The target is bacterial 6-carboxy-5,6,7,8-tetrahydropterin synthase.

Target sequence: MKLAKTYNFDAAHKLPDHESVHGHSYEVEIMLESHESGDYVVPMDEMDEVVKAAIAQVNNIYLNSIMKMPTMENIARWFWRELEDLPLVQITILRPSLKMRCIYDGKEKAPQ

Starting nanobody, numbered sequentially rather than by an antibody scheme: EVQLVESGGGLVQAGGSLRLSCVASGITISKRAMAWYRQPPGNERDWVATIVRGTTAYADSVKGRFTVSRDNAKNTLYLQMNSLEPEDTATYYCWDYRNRIWGQGTLVTVSS

This is the structural model for those sequences.
């Protein structure tokens, strides 16, 4: 059984190909999985307690202060690590203004 | 097996302070998502605070008065409670989100 919930945050970042700081609204979808029989994958209040603590680290923050290269891919990797105590199977980072999403499942191939 | 043991509860006058401890065994608490909950007499358990890696979040009723911390060398989670009020009277529990384990609880009684 899979359970997903979308959270919002706003943050600023600076990337090397731009000279100025840019602010964006983000959505992050957290997908959890349980193979156990039971009433919940994770109770929503417990999920919110953990995820909202992670959100508080990035909301209204200059992302370069917590990660060197704050691309959507690296924001997804950051959430993957922060939320490792949840039964996490996927992170999706969405920038609504771009209608662009980065989908990360914790699996990465070696460079070719 | 995983065990959590709370201690440090007792009787304290309003305006006073206590520091609760939660000693963990069978897990290493460094970077682990942990929480404090409390159960007032005759009521349901209420969320107090969560720590995820290096970030903490607090219930509105305890913000500015309570502080969660941990000592990785002692494998212990702490709750520093200041400016205690009679409504803080409860049995306090620590919670491990990953294993979904409670401790036995420690009683805090705040007298007026």
């Amino acid at each position: 059984m899979k359970l997903a919930k979308t959270y919002n945050f706003d943050a600023a970042h600076k990337l090397p190909d731009h000279e100025s700081v840019h602010g964006h609204s983000y959505e992050v979808e957290i997908m959890l999985e349980s193979h156990e029989s039971g009433d919940y994958v994770v109770p929503m209040d417990e999920m919110d307690e953990v995820v909202k603590a992670a959100i508080a680290q990035v909301n209204n923050i200059y992302l370069n202060s917590i990660m060197k290269m704050p691309t959507m891919e690296n924001i997804a990797r950051w959430f993957w690590r922060e939320l490792e105590d949840l039964p996490l199977v996927q992170i999706t980072i969405l920038r609504p203004s771009l209608k662009m999403r980065c989908i990360y499942d914790g699996k990465e191939k070696a460079p070719q | 097996e995983v065990q959590l043991v709370e201690s440090g509860g007792g009787l304290v006058q309003a305006g006073g302070s206590l520091r609760l401890s939660c000693v963990a065994s069978g897990i290493t608490i460094s970077k682990r998502a942990m929480a404090w909950y409390r159960q007032p007499p005759g009521n349901e358990r209420d969320w107090v605070a969560t720590i995820v890696r290096g970030t903490t979040a607090y219930a509105d009723s305890v913000k500015g008065r309570f502080t969660v911390s941990r000592d990785n060398a002692k494998n212990t989670l702490y709750l520093q409670m200041n400016s205690l009020e009679p409504e803080d009277t409860a049995t306090y529990y620590c919670w491990d989100y990953r294993n979904r384990i409670w401790g036995q609880g420690t009683l805090v009684t705040v007298s007026s």

All structures and binding effects described here come from computation, not experiment.

The first round makes the binder swaps Arg32Ile/Thr50Tyr/Arg100Met. Arg32 in CDR1 grazes target Asp85, Thr50 in CDR2 grazes target Glu49, and Arg100 in CDR3 forms a salt bridge with target Glu46. Against the starting design, the swaps are predicted to leave a far poorer binder. No reliable pose emerges. The lost charge pair or crowding by the tyrosine could be responsible, but their effects cannot be separated.

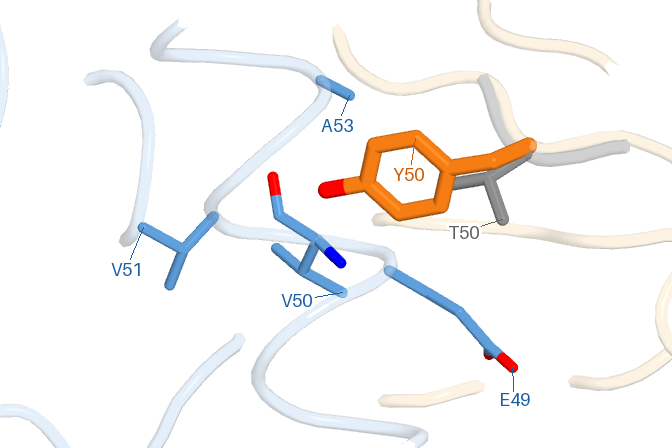
Thr50Tyr is overlaid on the earlier pose near target Glu49, Val50 and Ala53, with the old side chain gray, the new one orange and target residues blue. Throughout, dashed lines are the polar contacts of just the one model drawn; a bond that most other predictions lack is treated as absent in the text.

Round 2 tests Arg32Ile/Tyr97Ala. Binder Arg32 has only its light contact with target Asp85, whereas Tyr97 in CDR3 lies against target Glu46, Glu49 and Val50 and hydrogen-bonds to Glu49. The modelled interaction loses strength against the starting design, and the variant cannot be placed with confidence. Alanine probably leaves a gap where the ring covers the target helix in this pose, although Arg32Ile may also contribute.

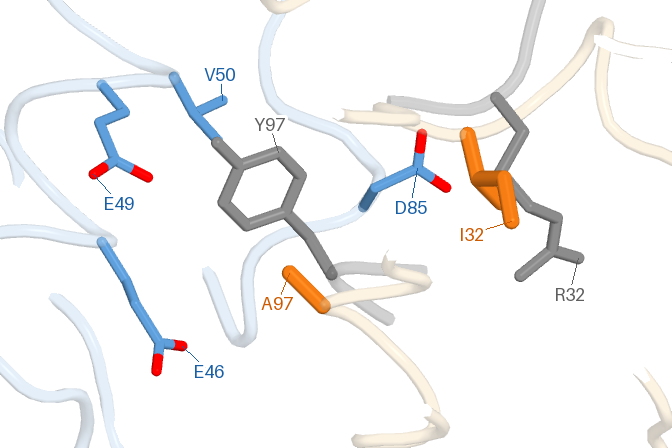
Tyr97Ala and Arg32Ile are overlaid on the earlier pose beside target Glu46, Glu49, Val50 and Asp85.

Round 3 introduces Lys31Ala/Arg98Asn. Lys31 in CDR1 sits near the like charge of target Arg81, and Arg98 in CDR3 rests on target Asp85 in a salt bridge. The pair is predicted to make for a much worse binder, so the starting design stays. The binding geometry is uncertain, but losing the salt bridge plausibly costs more than relieving the repulsion returns.

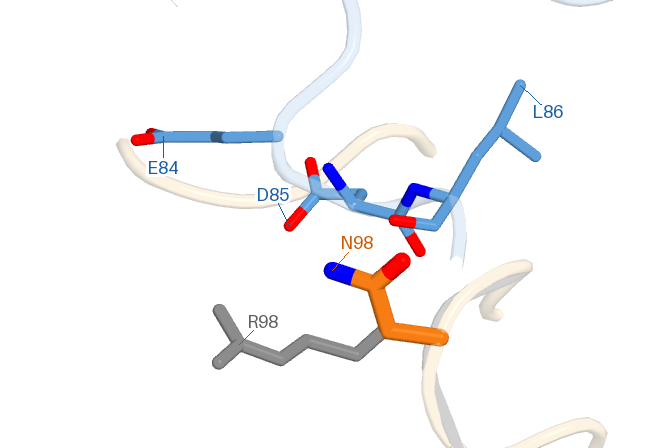
Arg98Asn is shown on the earlier pose with target Glu84, Asp85 and Leu86.

Round 4 applies Ala33Gly/Val52Ile/Gly54Thr. Ala33 in CDR1 touches target Val50 and Asp85, with a backbone hydrogen bond to the latter. In CDR2, Val52 meets target Val50 and Ala53, and Gly54 has no steady partner. In this variant, the computed bond with the target is stronger than in the starting design, and all three swaps are carried forward.

The pose shifts. Binder Thr54 hydrogen-bonds to target Gln57 and Glu82, also engaging Glu82 through its backbone. Binder Ile52 lies against target Asp85 and Leu86, and Gly33 keeps the backbone bond. In the framework, Tyr37 moves its hydrogen bond from target Glu49 to Glu46, and Trp47 gains contact with target Asp45 and Glu46. Binder Arg53 loses its salt bridge to target Glu84, and binder Thr55 its packing against target Gln57. The new hydrogen bonds may outweigh these losses, though no swap can be credited alone.

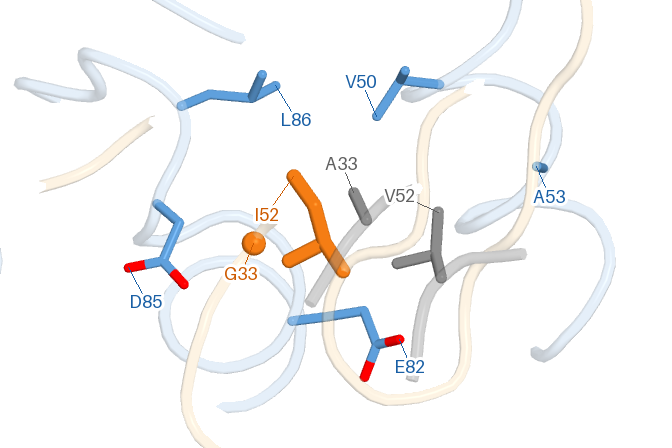
Val52Ile and Ala33Gly are shown with target Val50, Ala53, Glu82, Asp85 and Leu86.

Round 5 alters CDR2 with Thr50Ser/Arg53His/Ala57Met. Binder Thr50 now contacts target Val50, and binder Ala57 contacts target Glu49 and Val50. Binder Arg53 lies against target Glu82 and the similarly charged Arg81. Against the best design so far, the swaps are predicted to leave a far poorer binder. The nanobody docks differently, with Ser50 bonding to the backbone of target Ser65, Met57 lying along target Ser65 to Lys68, and His53 touching target Arg81. Methionine may be too long for the space alanine occupies against the helix.

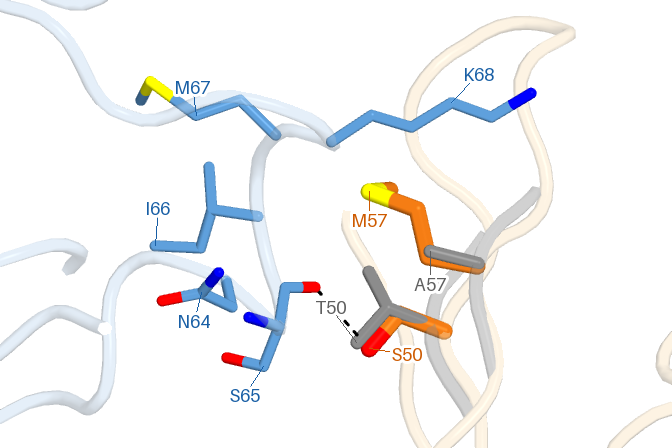
Ala57Met and Thr50Ser appear beside target Asn64 to Lys68, with the old binder laid onto the new pose.

Round 6 tests Gly33Glu/Thr50Lys. Binder Gly33 makes the backbone bond to target Asp85, and binder Thr50 rests on target Val50. The predicted interaction loses much of its strength against the best design so far. No dependable pose results. Glutamate would bring bulk and negative charge toward Asp85, while lysine would press a charge against hydrophobic Val50, and either could disrupt the fit.

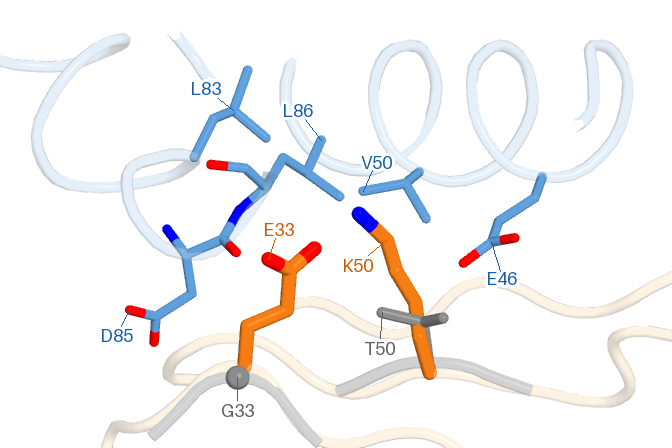
Thr50Lys and Gly33Glu are overlaid on the earlier pose among target Glu46, Val50, Leu83, Asp85 and Leu86.

Round 7 combines Arg53Tyr/Thr56Ile in CDR2. Binder Arg53 leans on target Arg81 and Glu82, while binder Thr56 only brushes target Ala53. The combination is expected to make for a much worse binder, and its placement is unresolved. Since position 56 contributes little contact, the likelier cause is a rigid aromatic ring fitting poorly at position 53.

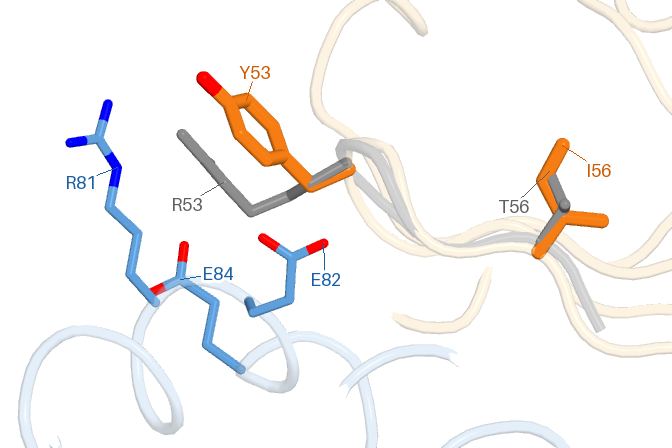
Arg53Tyr and Thr56Ile are shown on the earlier pose with target Arg81, Glu82 and Glu84.

Round 8 makes the CDR2 swaps Thr54Trp/Tyr58Lys. Binder Thr54 hydrogen-bonds to target Gln57 and Glu82, and binder Tyr58 has marginal contact with target Glu49. The modelled bond with the target is far weaker than in the best design so far. No trustworthy complex is obtained. Tryptophan removes the hydroxyl and adds a large ring at a polar site, which probably matters more than the peripheral lysine.

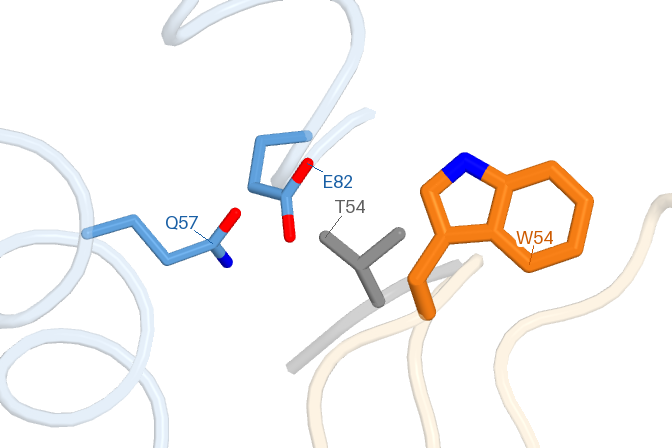
Thr54Trp is shown with target Gln57 and Glu82.

Round 9 introduces Thr54Arg/Thr55Lys. Both binder threonines hydrogen-bond to target Gln57 and Glu82, and Thr55 also nestles against target Ala53 and Ala54. Against the best design so far, the swaps are predicted to leave a far poorer binder, with no clear pose. Positive charge might seem suited to Glu82, but long, flexible side chains probably cannot reproduce the threonines' short-range bonds.

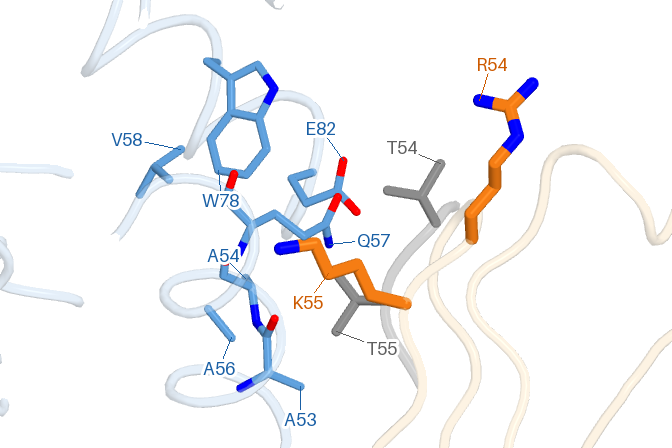
Thr55Lys and Thr54Arg are overlaid on the earlier pose near target Ala53, Ala54, Gln57, Trp78 and Glu82.

Round 10 applies Thr28Gly/Thr56Ile. Thr28 in CDR1 has no persistent target contact, and Thr56 in CDR2 skims target Ala53. The computed interaction gains strength over the best design so far, and both swaps are kept. Neither new residue adds a contact. Elsewhere, binder Thr55 gains packing against target Val50, while binder Ile52 loses contact with target Asp85 and binder Arg98 loses a salt bridge to target Glu84. These changes do not explain the gain. The tolerance of Ile56 does, however, point to Arg53Tyr as the liability in round 7.

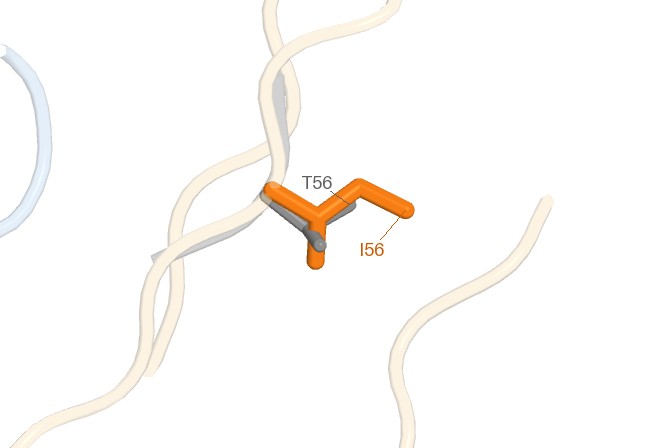
Thr56Ile is shown with no target residue near enough to draw.

Round 11 tests Ala57Pro/Tyr97Asp. Binder Ala57 sits against target Glu49 and Val50, and binder Tyr97 now hydrogen-bonds to target Glu46 and covers target Asp85 and Leu86. The pair is predicted to make for a much worse binder, which cannot be positioned reliably. Proline may distort the CDR2 backbone, and the short aspartate may sit badly among the target's acids, but neither effect is isolated.

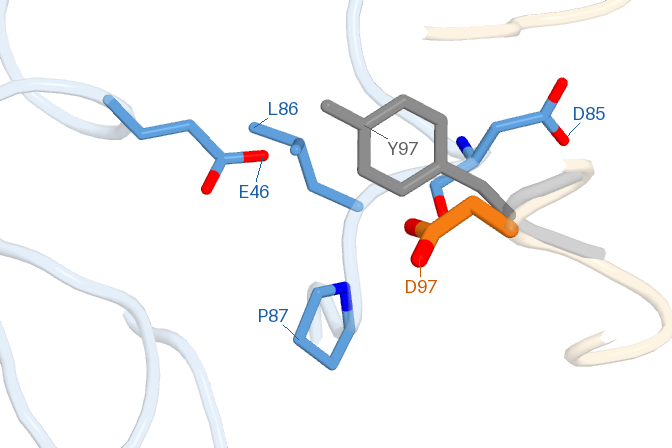
Tyr97Asp is shown on the earlier pose with target Glu46, Asp85, Leu86 and Pro87.

Round 12 combines Gly33Trp/Thr50Lys/Ile52Ser. Binder Gly33 bonds through its backbone to target Asp85, while binder Thr50 and Ile52 contact target Val50 and Leu86, respectively. The expected bond with the target is far weaker than in the best design so far, and no convincing pose is found. Tryptophan probably lacks room, and serine gives up hydrophobic contact. Thr50Lys recurs from round 6, but again alongside a larger residue 33, so its own cost is unknown.

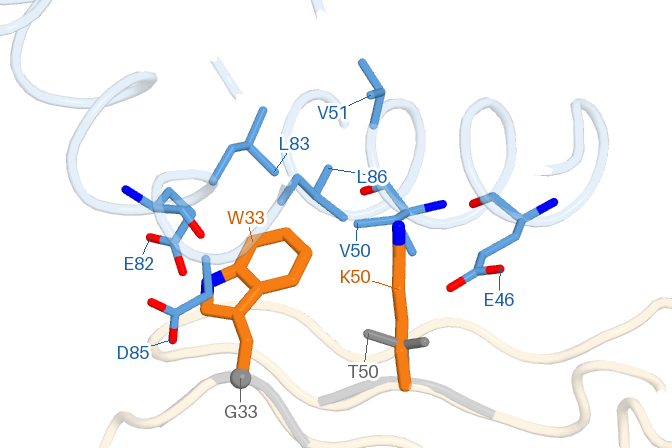
Gly33Trp and Thr50Lys are overlaid on the earlier pose near target Glu46, Val50, Leu83, Asp85 and Leu86.

Round 13 introduces Thr55Ser/Arg100Leu. Binder Thr55 fits against target Val50, Ala53 and Ala54 while bonding to target Gln57 and Glu82, and binder Arg100 now pairs with target Glu36. Against the best design so far, the swaps are predicted to leave a far poorer binder. Its contacts are undetermined. Serine retains the hydroxyl, so the loss may reflect the missing methyl group, the broken salt bridge, or both.

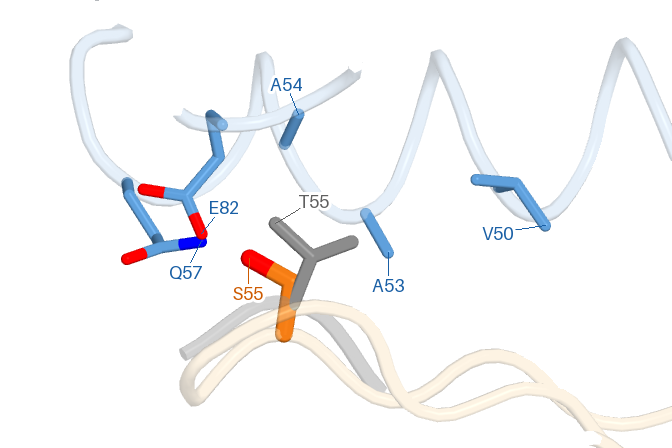
Thr55Ser is shown on the earlier pose with target Val50, Ala53, Ala54, Gln57 and Glu82.

Round 14 applies Thr55Tyr/Arg98His. Binder Thr55 holds the same packing and hydrogen bonds, and binder Arg98 forms a salt bridge with target Asp85. The modelled interaction loses a great deal of strength against the best design so far. The binder adopts another pose, in which Tyr55 touches target Tyr40 and Pro43 and bonds to the Tyr40 backbone, while His98 meets target Trp80 and Glu84. Tyrosine likely overfills the threonine site, and a mostly neutral histidine would replace the salt bridge poorly.

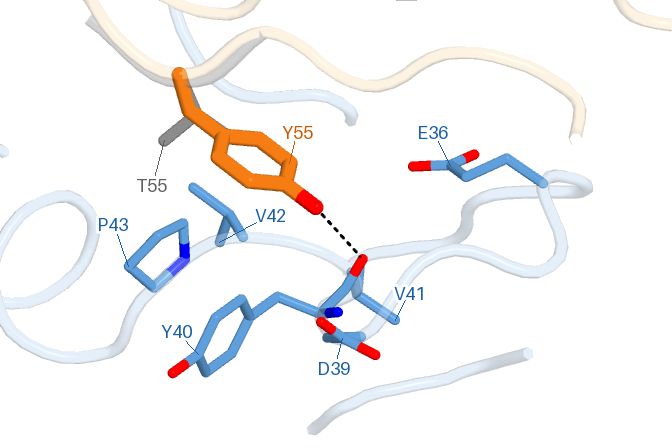
Thr55Tyr appears near target Glu36 and Asp39 to Pro43, with the old binder laid onto the new pose.

Round 15 tests Arg53Asn/Tyr97Glu. Binder Arg53 contacts target Glu82 and the like-charged Arg81, while binder Tyr97 bonds to target Glu46 and lies over target Asp85 and Leu86. The pair is predicted to make for a better binder, and both swaps are carried forward.

Binder Asn53 hydrogen-bonds to target Glu82 and the backbone of target Arg81. Binder Glu97 loses the tyrosine's contacts and sits near the like charge of target Glu46. Elsewhere, binder Tyr37 and Arg98 gain packing against target Pro43 and Asp85, respectively, and binder Thr50 bonds to target Glu46. Trading repulsion for hydrogen bonds at position 53 is a plausible source of the gain, with Glu97 perhaps only tolerated, but neither swap is tested alone.

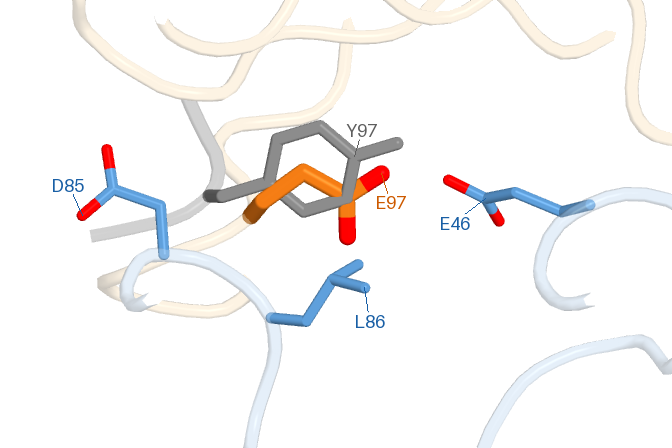
Tyr97Glu is shown with target Glu46, Asp85 and Leu86.

Round 16 makes the swaps Ala35Ser/Ile52Leu. Ala35 in CDR1 just reaches target Glu46, and Ile52 in CDR2 now rests on target Leu83 and Asp85. The computed bond with the target is far weaker than in the best design so far. Without a credible pose, contacts cannot explain so large an effect from such mild swaps, although the site may depend on isoleucine's particular branching.

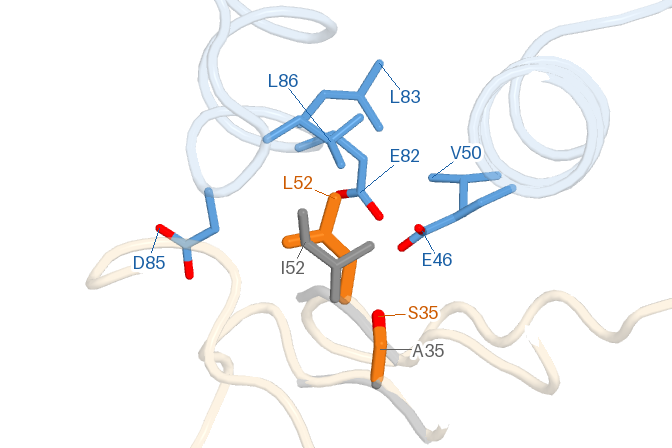
Ile52Leu and Ala35Ser are overlaid on the earlier pose near target Glu46, Val50, Leu83 and Asp85.

The best design overall comes from round 15 and is predicted to bind far better than the start, with a confidently modelled interface. It carries Thr28Gly/Ala33Gly/Val52Ile/Arg53Asn/Gly54Thr/Thr56Ile/Tyr97Glu.

Final sequence: EVQLVESGGGLVQAGGSLRLSCVASGIGISKRGMAWYRQPPGNERDWVATIINTTIAYADSVKGRFTVSRDNAKNTLYLQMNSLEPEDTATYYCWDERNRIWGQGTLVTVSS

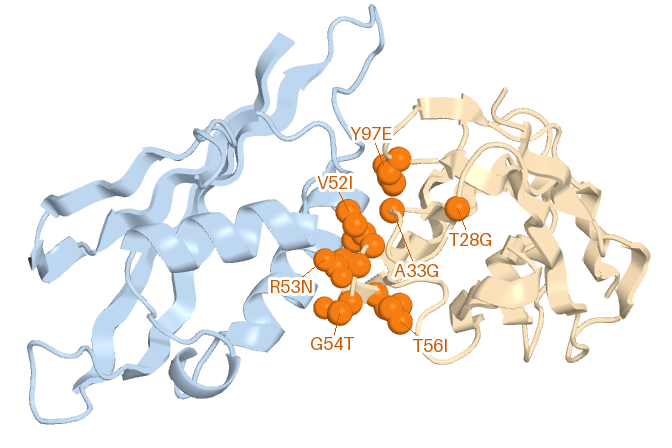
The final complex is shown with the target pale blue, the binder pale orange and side chains that differ from the start as orange spheres.

On this acidic, largely helical surface, the predictions favor a CDR2 built from compact hydrogen-bonding residues. Binder Asn53, Thr54 and Thr55 converge on target Glu82, and both threonines also reach target Gln57. Modest side chains supply the packing, with binder Thr50, Thr55 and Ala57 around target Val50, and binder Ile52 against target Leu83. Target Asp85 is held by the backbone of binder Gly33 and the positive charge of binder Arg98. In the framework, aromatic Tyr37 and Trp47 cover the region around target Glu46, and Lys63 pairs with target Glu49.

Although the swaps are only tested in combination, the predictions disfavor bulky or long charged residues at binder positions 33, 50, 54 and 55, and rings at 53. They also disfavor methionine or proline at 57, leucine or serine at 52, and removal of Arg98 or Arg100. Keeping the CDR3 salt bridges and fitting short polar groups closely is favored over adding positive charge to match the target's acids.